# Mutating an antibody Fv against SecA

The target is preprotein translocase subunit SecA from Lysinibacillus endophyticus, possibly a single domain of it.

Target sequence: MYAVHFYEKNNLILSQLLNEVPLEGAAIKIKGRKGTVLSVTDVDGYRYHIAVELEVKKKQAPVLSALDKKKRR

Starting Fv, numbered sequentially along each chain: VH: QVQLVQSGAEVKKPGSSVKVSCKASGGFSGYVRISWVRQAPGQGLEWMGGIITVNGYTNYAQKFQGRVTITADESTSTAYMELSSLRSEDTAVYYCARRLIAGPRSNRGMDVWGQGTLVTVSS VL: AIRMTQSPSSVSASVGDRVTITCRASQGVNYNLAWYQQKPGRAPKLLISTASNLQSGVPSRFSGGGSGRGFTLTISSLQLEDFATYYCQQYQFLPYTFGQGTKVEIK

Predicted structure:
Amino acid sequence: MYAVHFYEKNNLILSQLLNEVPLEGAAIKIKGRKGTVLSVTDVDGYRYHIAVELEVKKKQAPVLSALDKKKRR
Amino acid sequence: QVQLVQSGAEVKKPGSSVKVSCKASGGFSGYVRISWVRQAPGQGLEWMGGIITVNGYTNYAQKFQGRVTITADESTSTAYMELSSLRSEDTAVYYCARRLIAGPRSNRGMDVWGQGTLVTVSS
Amino acid sequence: AIRMTQSPSSVSASVGDRVTITCRASQGVNYNLAWYQQKPGRAPKLLISTASNLQSGVPSRFSGGGSGRGFTLTISSLQLEDFATYYCQQYQFLPYTFGQGTKVEIK
Repeated sequence: MYAVHFYEKNNLILSQLLNEVPLEGAAIKIKGRKGTVLSVTDVDGYRYHIAVELEVKKKQAPVLSALDKKKRR
Repeated sequence: QVQLVQSGAEVKKPGSSVKVSCKASGGFSGYVRISWVRQAPGQGLEWMGGIITVNGYTNYAQKFQGRVTITADESTSTAYMELSSLRSEDTAVYYCARRLIAGPRSNRGMDVWGQGTLVTVSS
Repeated sequence: AIRMTQSPSSVSASVGDRVTITCRASQGVNYNLAWYQQKPGRAPKLLISTASNLQSGVPSRFSGGGSGRGFTLTISSLQLEDFATYYCQQYQFLPYTFGQGTKVEIK
């Protein structure tokens, strides 16, 4: 079991005990918002910090996925 | 084709700082991490830290925490690594390298590397 | 931080030999393991991602295997151009970490 803490731009948005730590680049969904794991930080072998990029939950905005990043940049 | 082009070699005195640049000649494309990896003469590769260029999120190896600062400028597609309080053991080649962290190729390791920047620290 | 340990530290081999390099992680890194080749005076070159996935343009004599904590890089028939130092690197967890390297010398 690992203590996994999810952050959206430095704001803690979810903490869970999980049997496995999420992979960098994985698709995720947190409280109804789809997104991508941007980083997985090993704090002490038990505690992990996950930085995520989540869709803006307002209307049907384009969904960011680990496999489909548009050339908007 | 993305290429990472680094600034030129530097000779520094102990106690000073160095700032190395790394320009992405195709722009930062999508969600990338630019990492800085150093290699002292005759030694292996050592990851120093990195930055996700789209949101500025940084992570540093503990050995360098407090002495290294990594930044990125999206408008010029350039990342920077600044190392302060230089010592002779900081003499090394410093590489930048990118890894895609989202999109079709996000399962790859660091697939593009800069040419390296030699930093020599001597009294 | 996750320690990556390669063995052997160096190997001397002849053209045509089979060379195997191992890499062990201090904790499981799933399949997020890369292999790099570095020749003197050059930047590292990515050979393999996800433990076993050959990068485009890498000769088929290179192969990788393993998952979790134990990984291998194999060169099935060593060529002169394979003289280099090889590094494993985990990219499952920050901070990313490299193995100490394995120098392959051609007799």

All structures and binding changes here come from computational predictions, not measurements.

## 1. Light Q27V

What does light Q27V do to the starting design?

Prediction: The ranking is essentially unchanged, so the start remains the current lead. Gln27 in CDR-L1 hydrogen-bonds to target Tyr48, whereas valine makes no steady contact. That bond appears dispensable.

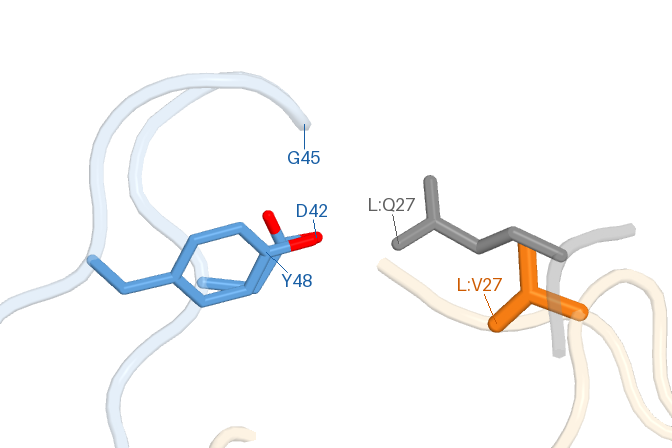
Light Q27V beside target Asp42, Gly45 and Tyr48, with the old side chain gray, the new one orange and target residues blue. Only one of the repeated predictions is pictured each time, with dashes for its possible hydrogen bonds; a bond that most other predictions lack is treated as absent in the text.

## 2. Heavy R33A + G103Y + S106G, light Q92R

How do heavy R33A + G103Y + S106G and light Q92R fare together?

Prediction: The mutant ranks better and becomes the current lead. In CDR-L3, Gln92 only grazes the target, while the longer Arg92 hydrogen-bonds to the backbone of target Val21 and Pro22 and packs against Leu23. In CDR-H1, Ala33 gives up arginine's salt bridge to target Glu24 and its hydrogen bond to the Leu38 backbone. Heavy positions 103 and 106 in CDR-H3 make no steady contact before or after.

The pose shifts, and heavy Ile101 now also rests on target Glu24. Arg92 is a plausible contributor, but this mutant cannot apportion the credit.

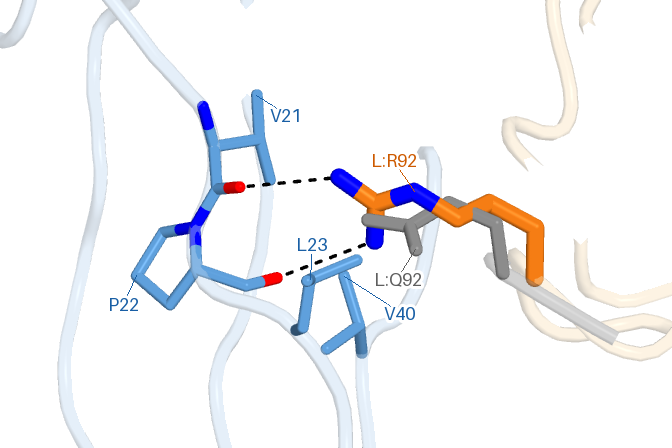
Light Q92R with target Val21, Pro22, Leu23 and Val40.

## 3. Heavy Y57T + R99K, light R92L + F93Q

What follows from heavy Y57T + R99K with light R92L + F93Q?

Prediction: Predicted binding is weaker, and no reliable pose emerges. In the current lead, heavy Tyr57 (CDR-H2) hydrogen-bonds to target Thr41 and packs against Ala51, while heavy Arg99 (CDR-H3) forms a salt bridge with Glu24. Light Phe93 (CDR-L3) covers target Val21, Val40, Asp42 and Tyr48. The mutations remove aromatic surface, reshape a positive charge and strip light position 92 of its side-chain hydrogen-bond donors. Any of these could be responsible.

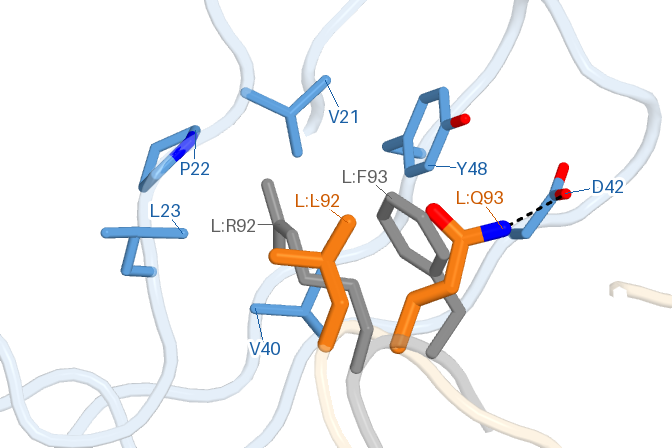
Light R92L + F93Q with target Val21, Pro22, Leu23, Val40, Asp42 and Tyr48.

## 4. Heavy I101T

How does heavy I101T compare with the current lead?

Prediction: It ranks far worse, and the model cannot place it with confidence. Ile101 in CDR-H3 packs against target Glu24 and Leu38. Threonine keeps the branching near the backbone but is smaller and polar, so it probably fits this patch less well.

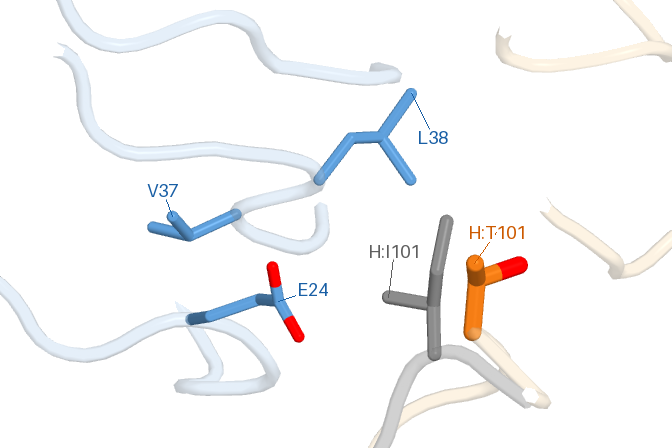
Heavy I101T, overlaid on the earlier design's pose, with target Glu24, Val37 and Leu38.

## 5. Heavy I101S

What is the effect of heavy I101S?

Prediction: The predicted effect is strongly negative, again without a dependable pose. Serine offers even less nonpolar surface than threonine to replace isoleucine's packing on target Glu24 and Leu38.

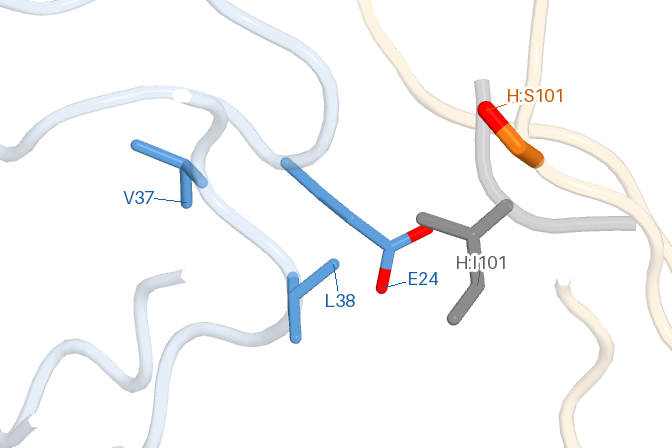
Heavy I101S, overlaid on the earlier design's pose, with target Glu24, Val37 and Leu38.

## 6. Heavy I101L

Where does heavy I101L rank?

Prediction: This mutant is also expected to be a much weaker binder, and its placement is uncertain. Leucine matches isoleucine in size and is similarly hydrophobic, but branches farther out. Packing against target Glu24 and Leu38 therefore seems to depend on shape too.

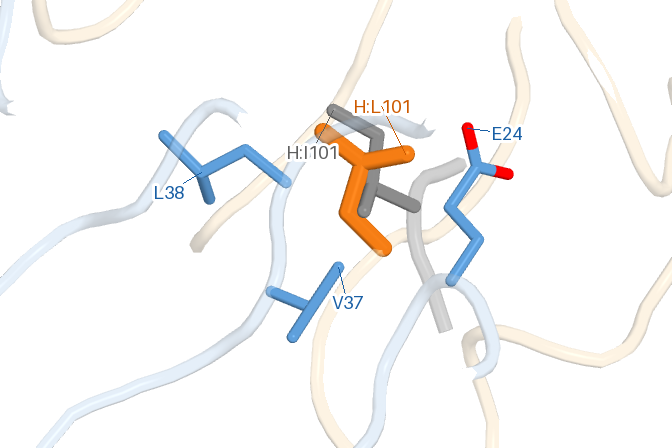
Heavy I101L with target Glu24, Val37 and Leu38.

## 7. Light N53T

What happens with light N53T?

Prediction: Predicted binding is stronger, and this mutant takes over as the current lead. Neither asparagine nor threonine at this CDR-L2 position touches the target steadily, so the contacts do not explain the gain.

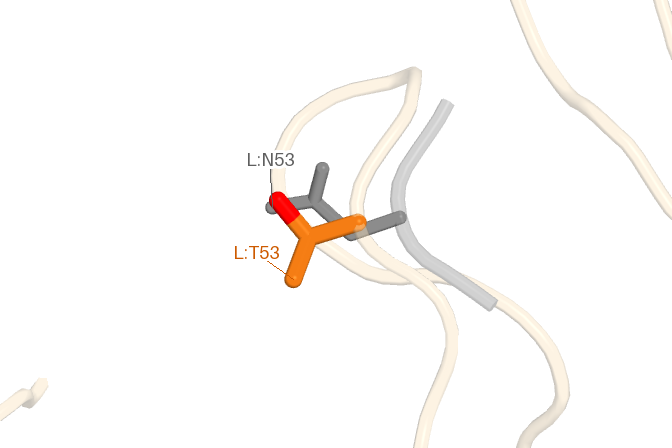
Light N53T, with no target residue close enough to draw.

## 8. Heavy V54K + I101L

How does the interface respond to heavy V54K + I101L?

Prediction: The modelled interface deteriorates, so the mutations are dropped. Val54 in CDR-H2 brushes target Leu38 and Glu53, while lysine finds no steady partner. Leu101 keeps isoleucine's contact with target Leu38 but loses Glu24. Elsewhere, heavy Asn55 gains packing on target Lys9, and heavy Tyr31 leaves target Thr36. The result fits a preference for Ile101, though Lys54 may contribute.

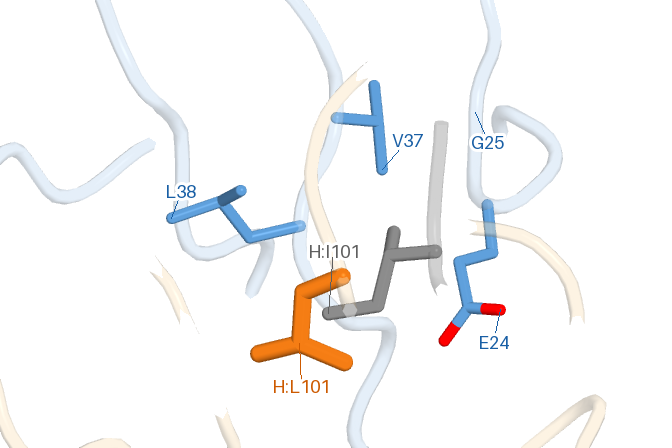
Heavy I101L with target Glu24, Gly25, Val37 and Leu38.

## 9. Light R92Q

What does the reversion light R92Q do?

Prediction: The mutant ranks worse, and Arg92 stays. Glutamine loses the hydrogen bonds to the backbone of target Val21 and Pro22, and only skims Leu23 and Val40. Light Phe93 also loses target Val21, light Tyr96 its bond to Glu24, and heavy Tyr31 its packing on Thr36.

New contacts from heavy Asn55 to target Lys9, heavy Asn59 to Thr41 and light Gln27 to Asp42 do not compensate. This single mutation isolates arginine's value, which probably lies in its reach and its hydrogen-bond donors.

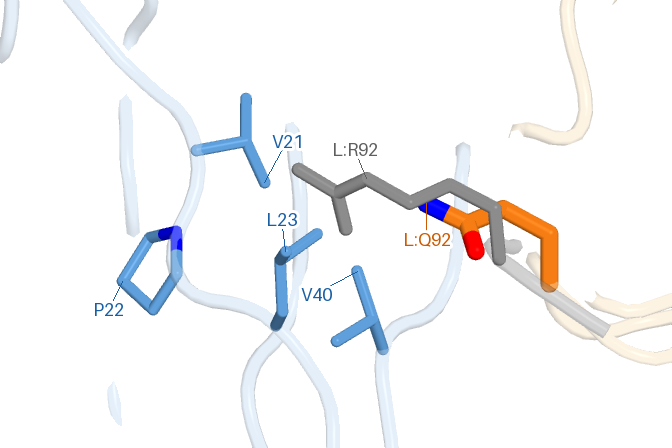
Light R92Q with target Val21, Pro22, Leu23 and Val40.

## 10. Light L94Y

How does light L94Y fare?

Prediction: It ranks about level with the current lead and is not adopted. Leu94 in CDR-L3 makes backbone-to-backbone hydrogen bonds with target Val40 and Asp42 and packs against Thr41. Tyrosine preserves these and adds packing on target Ser39, while heavy Asn59 gains a bond to Thr41. The backbone pairing along this strand may matter more than the side chain.

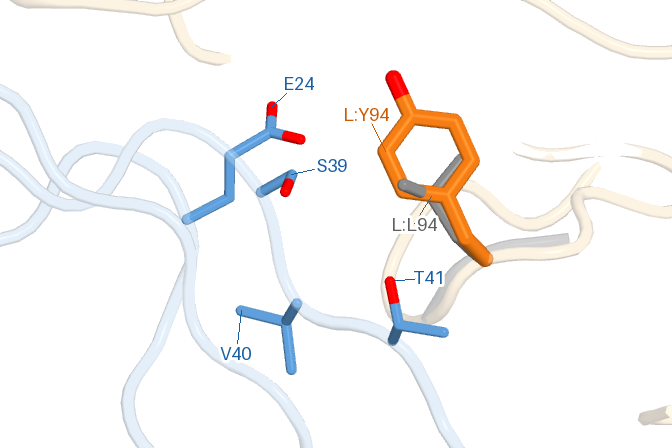
Light L94Y with target Glu24, Ser39, Val40 and Thr41.

## 11. Heavy Y31N, light Y96L

What comes of combining heavy Y31N and light Y96L?

Prediction: Predicted binding is much weaker, with no trustworthy pose. Heavy Tyr31 (CDR-H1) lies against target Thr36, Leu38 and Glu53, and light Tyr96 (CDR-L3) hydrogen-bonds to Glu24. Asparagine lacks the broad ring and leucine lacks the hydroxyl, but their effects cannot be separated.

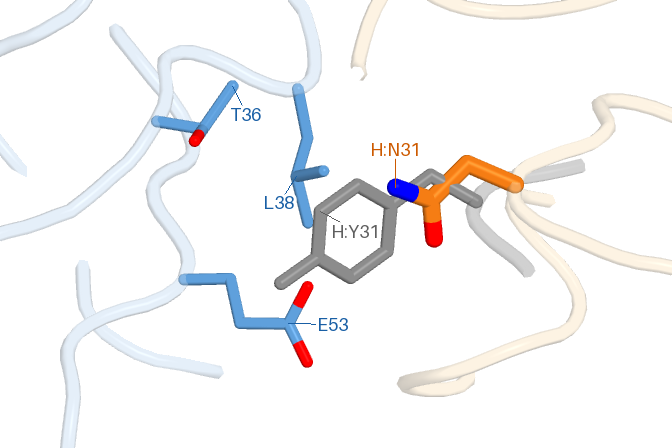
Heavy Y31N with target Thr36, Leu38 and Glu53.

## 12. Heavy Y57R, light R92L

Where do heavy Y57R and light R92L leave the design?

Prediction: It ranks far worse and has no well-defined pose. The ring of heavy Tyr57, which packs on target Ala51, gives way to a flexible, charged side chain. Light Leu92 cannot reproduce arginine's hydrogen bonds to the backbone of target Val21 and Pro22. Either change could be costly.

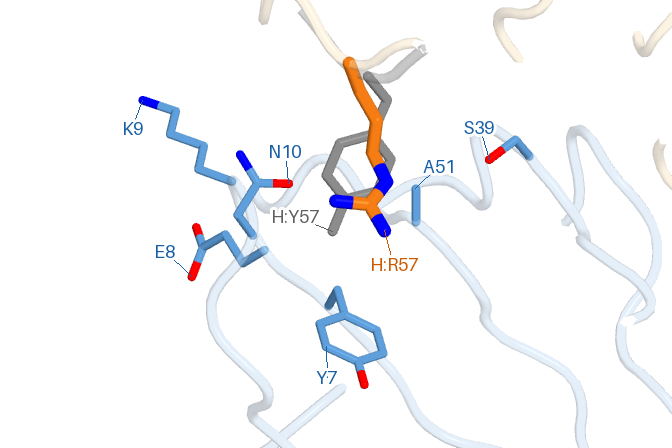
Heavy Y57R, overlaid on the earlier design's pose, with target residues including Lys9, Asn10, Ser39 and Ala51.

## 13. Light Q27V + N32G

What is the effect of light Q27V + N32G?

Prediction: The modelled interface improves greatly, making this the current lead. In CDR-L1, Gln27 only grazes target Asp42 and Tyr48, and Asn32 grazes Leu23. Neither replacement makes steady contact. Heavy Tyr31 gains a hydrogen bond to target Glu53 and loses packing on Thr36, while light Tyr96 loses its bond to Glu24.

These small changes do not explain so large a gain. Q27V alone was neutral in the starting design, which hints at a role for Gly32 or the combination, but N32G is not tested alone.

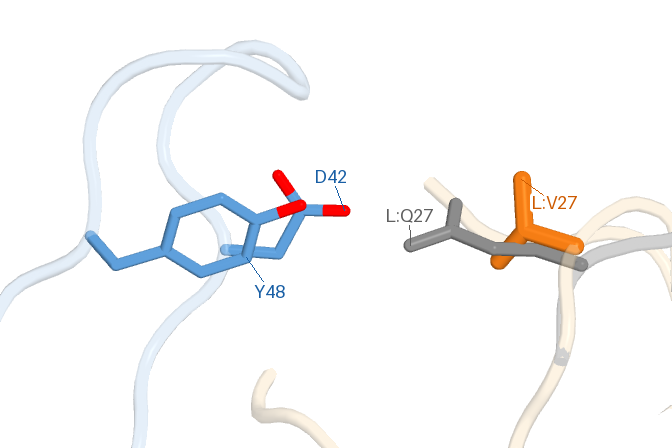
Light Q27V with target Asp42 and Tyr48.

## 14. Heavy A102S

How does heavy A102S compare with the current lead?

Prediction: The predicted effect is negative, so alanine stays. Ala102 in CDR-H3 has no steady contact, and serine just reaches target Gly25. Heavy Tyr31 regains target Thr36, and light Tyr96 regains its bond to Glu24. These added contacts leave the decline unexplained.

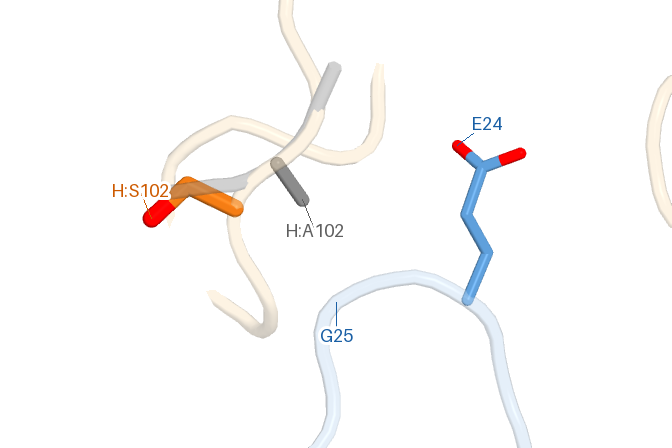
Heavy A102S with target Glu24 and Gly25.

## 15. Light R92N

What does light R92N do?

Prediction: The mutant is expected to be a far weaker binder, and its pose is unresolved. Asparagine can donate hydrogen bonds, but is uncharged and probably too short to reach the backbone of target Val21 and Pro22 while lying along Leu23, as arginine does.

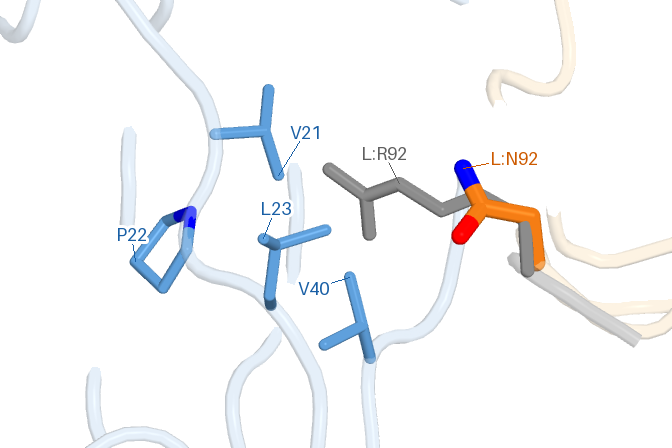
Light R92N, overlaid on the earlier design's pose, with target Val21, Pro22, Leu23 and Val40.

## 16. Heavy I101F, light R92Y

How do heavy I101F and light R92Y fare together?

Prediction: They rank far worse, with no convincing pose. Rigid rings replace heavy Ile101 against target Glu24 and Leu38, and light Arg92 against target Val21, Pro22 and Leu23. Both positions have proved sensitive, so neither can be blamed alone.

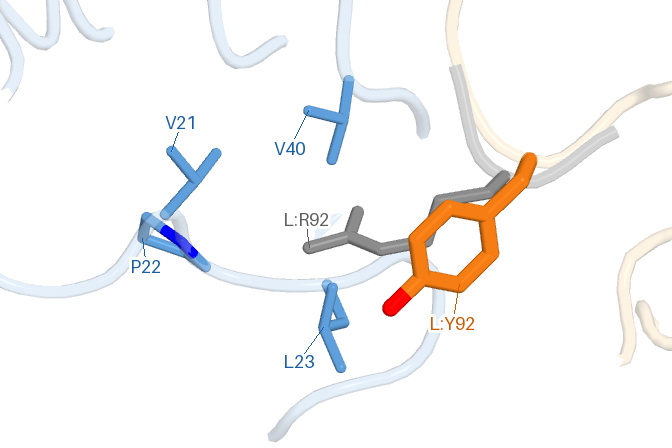
Light R92Y with target Val21, Pro22, Leu23 and Val40.

## What this target wants from a binder

Mutant 13 is the overall best, ranking far above the start with a confidently predicted interface. It carries heavy R33A + G103Y + S106G and light Q27V + N32G + N53T + Q92R.

Final sequence: VH: QVQLVQSGAEVKKPGSSVKVSCKASGGFSGYVAISWVRQAPGQGLEWMGGIITVNGYTNYAQKFQGRVTITADESTSTAYMELSSLRSEDTAVYYCARRLIAYPRGNRGMDVWGQGTLVTVSS VL: AIRMTQSPSSVSASVGDRVTITCRASVGVNYGLAWYQQKPGRAPKLLISTASTLQSGVPSRFSGGGSGRGFTLTISSLQLEDFATYYCQQYRFLPYTFGQGTKVEIK

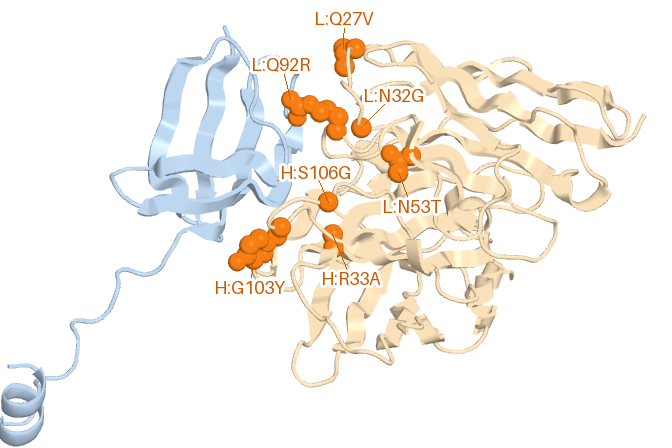
The final complex, with the target pale blue, the binder pale orange and side chains that differ from the start as orange spheres.

The predictions most clearly favor isoleucine at heavy 101, fitted against target Glu24 and Leu38, and arginine at light 92, bonding to the backbone of target Val21 and Pro22. Light 94 pairs its backbone with target Val40 and Asp42 and accepts leucine or tyrosine.

The favored design also keeps aromatic rings at heavy 31 (on target Leu38 and Glu53), heavy 57 (Thr41 and Ala51) and light 93 (Val21, Val40, Asp42 and Tyr48). Heavy Arg99 answers the charge of target Glu24, and heavy Ile52 packs on Leu38. None of these is mutated alone, so their individual weight is uncertain.

At the margins, the predictions favor light Thr53 and light Val27 together with Gly32. They argue against small polar residues or even leucine at heavy 101, shorter neutral side chains at light 92, and serine at heavy 102. Extra contacts alone do not ensure stronger predicted binding.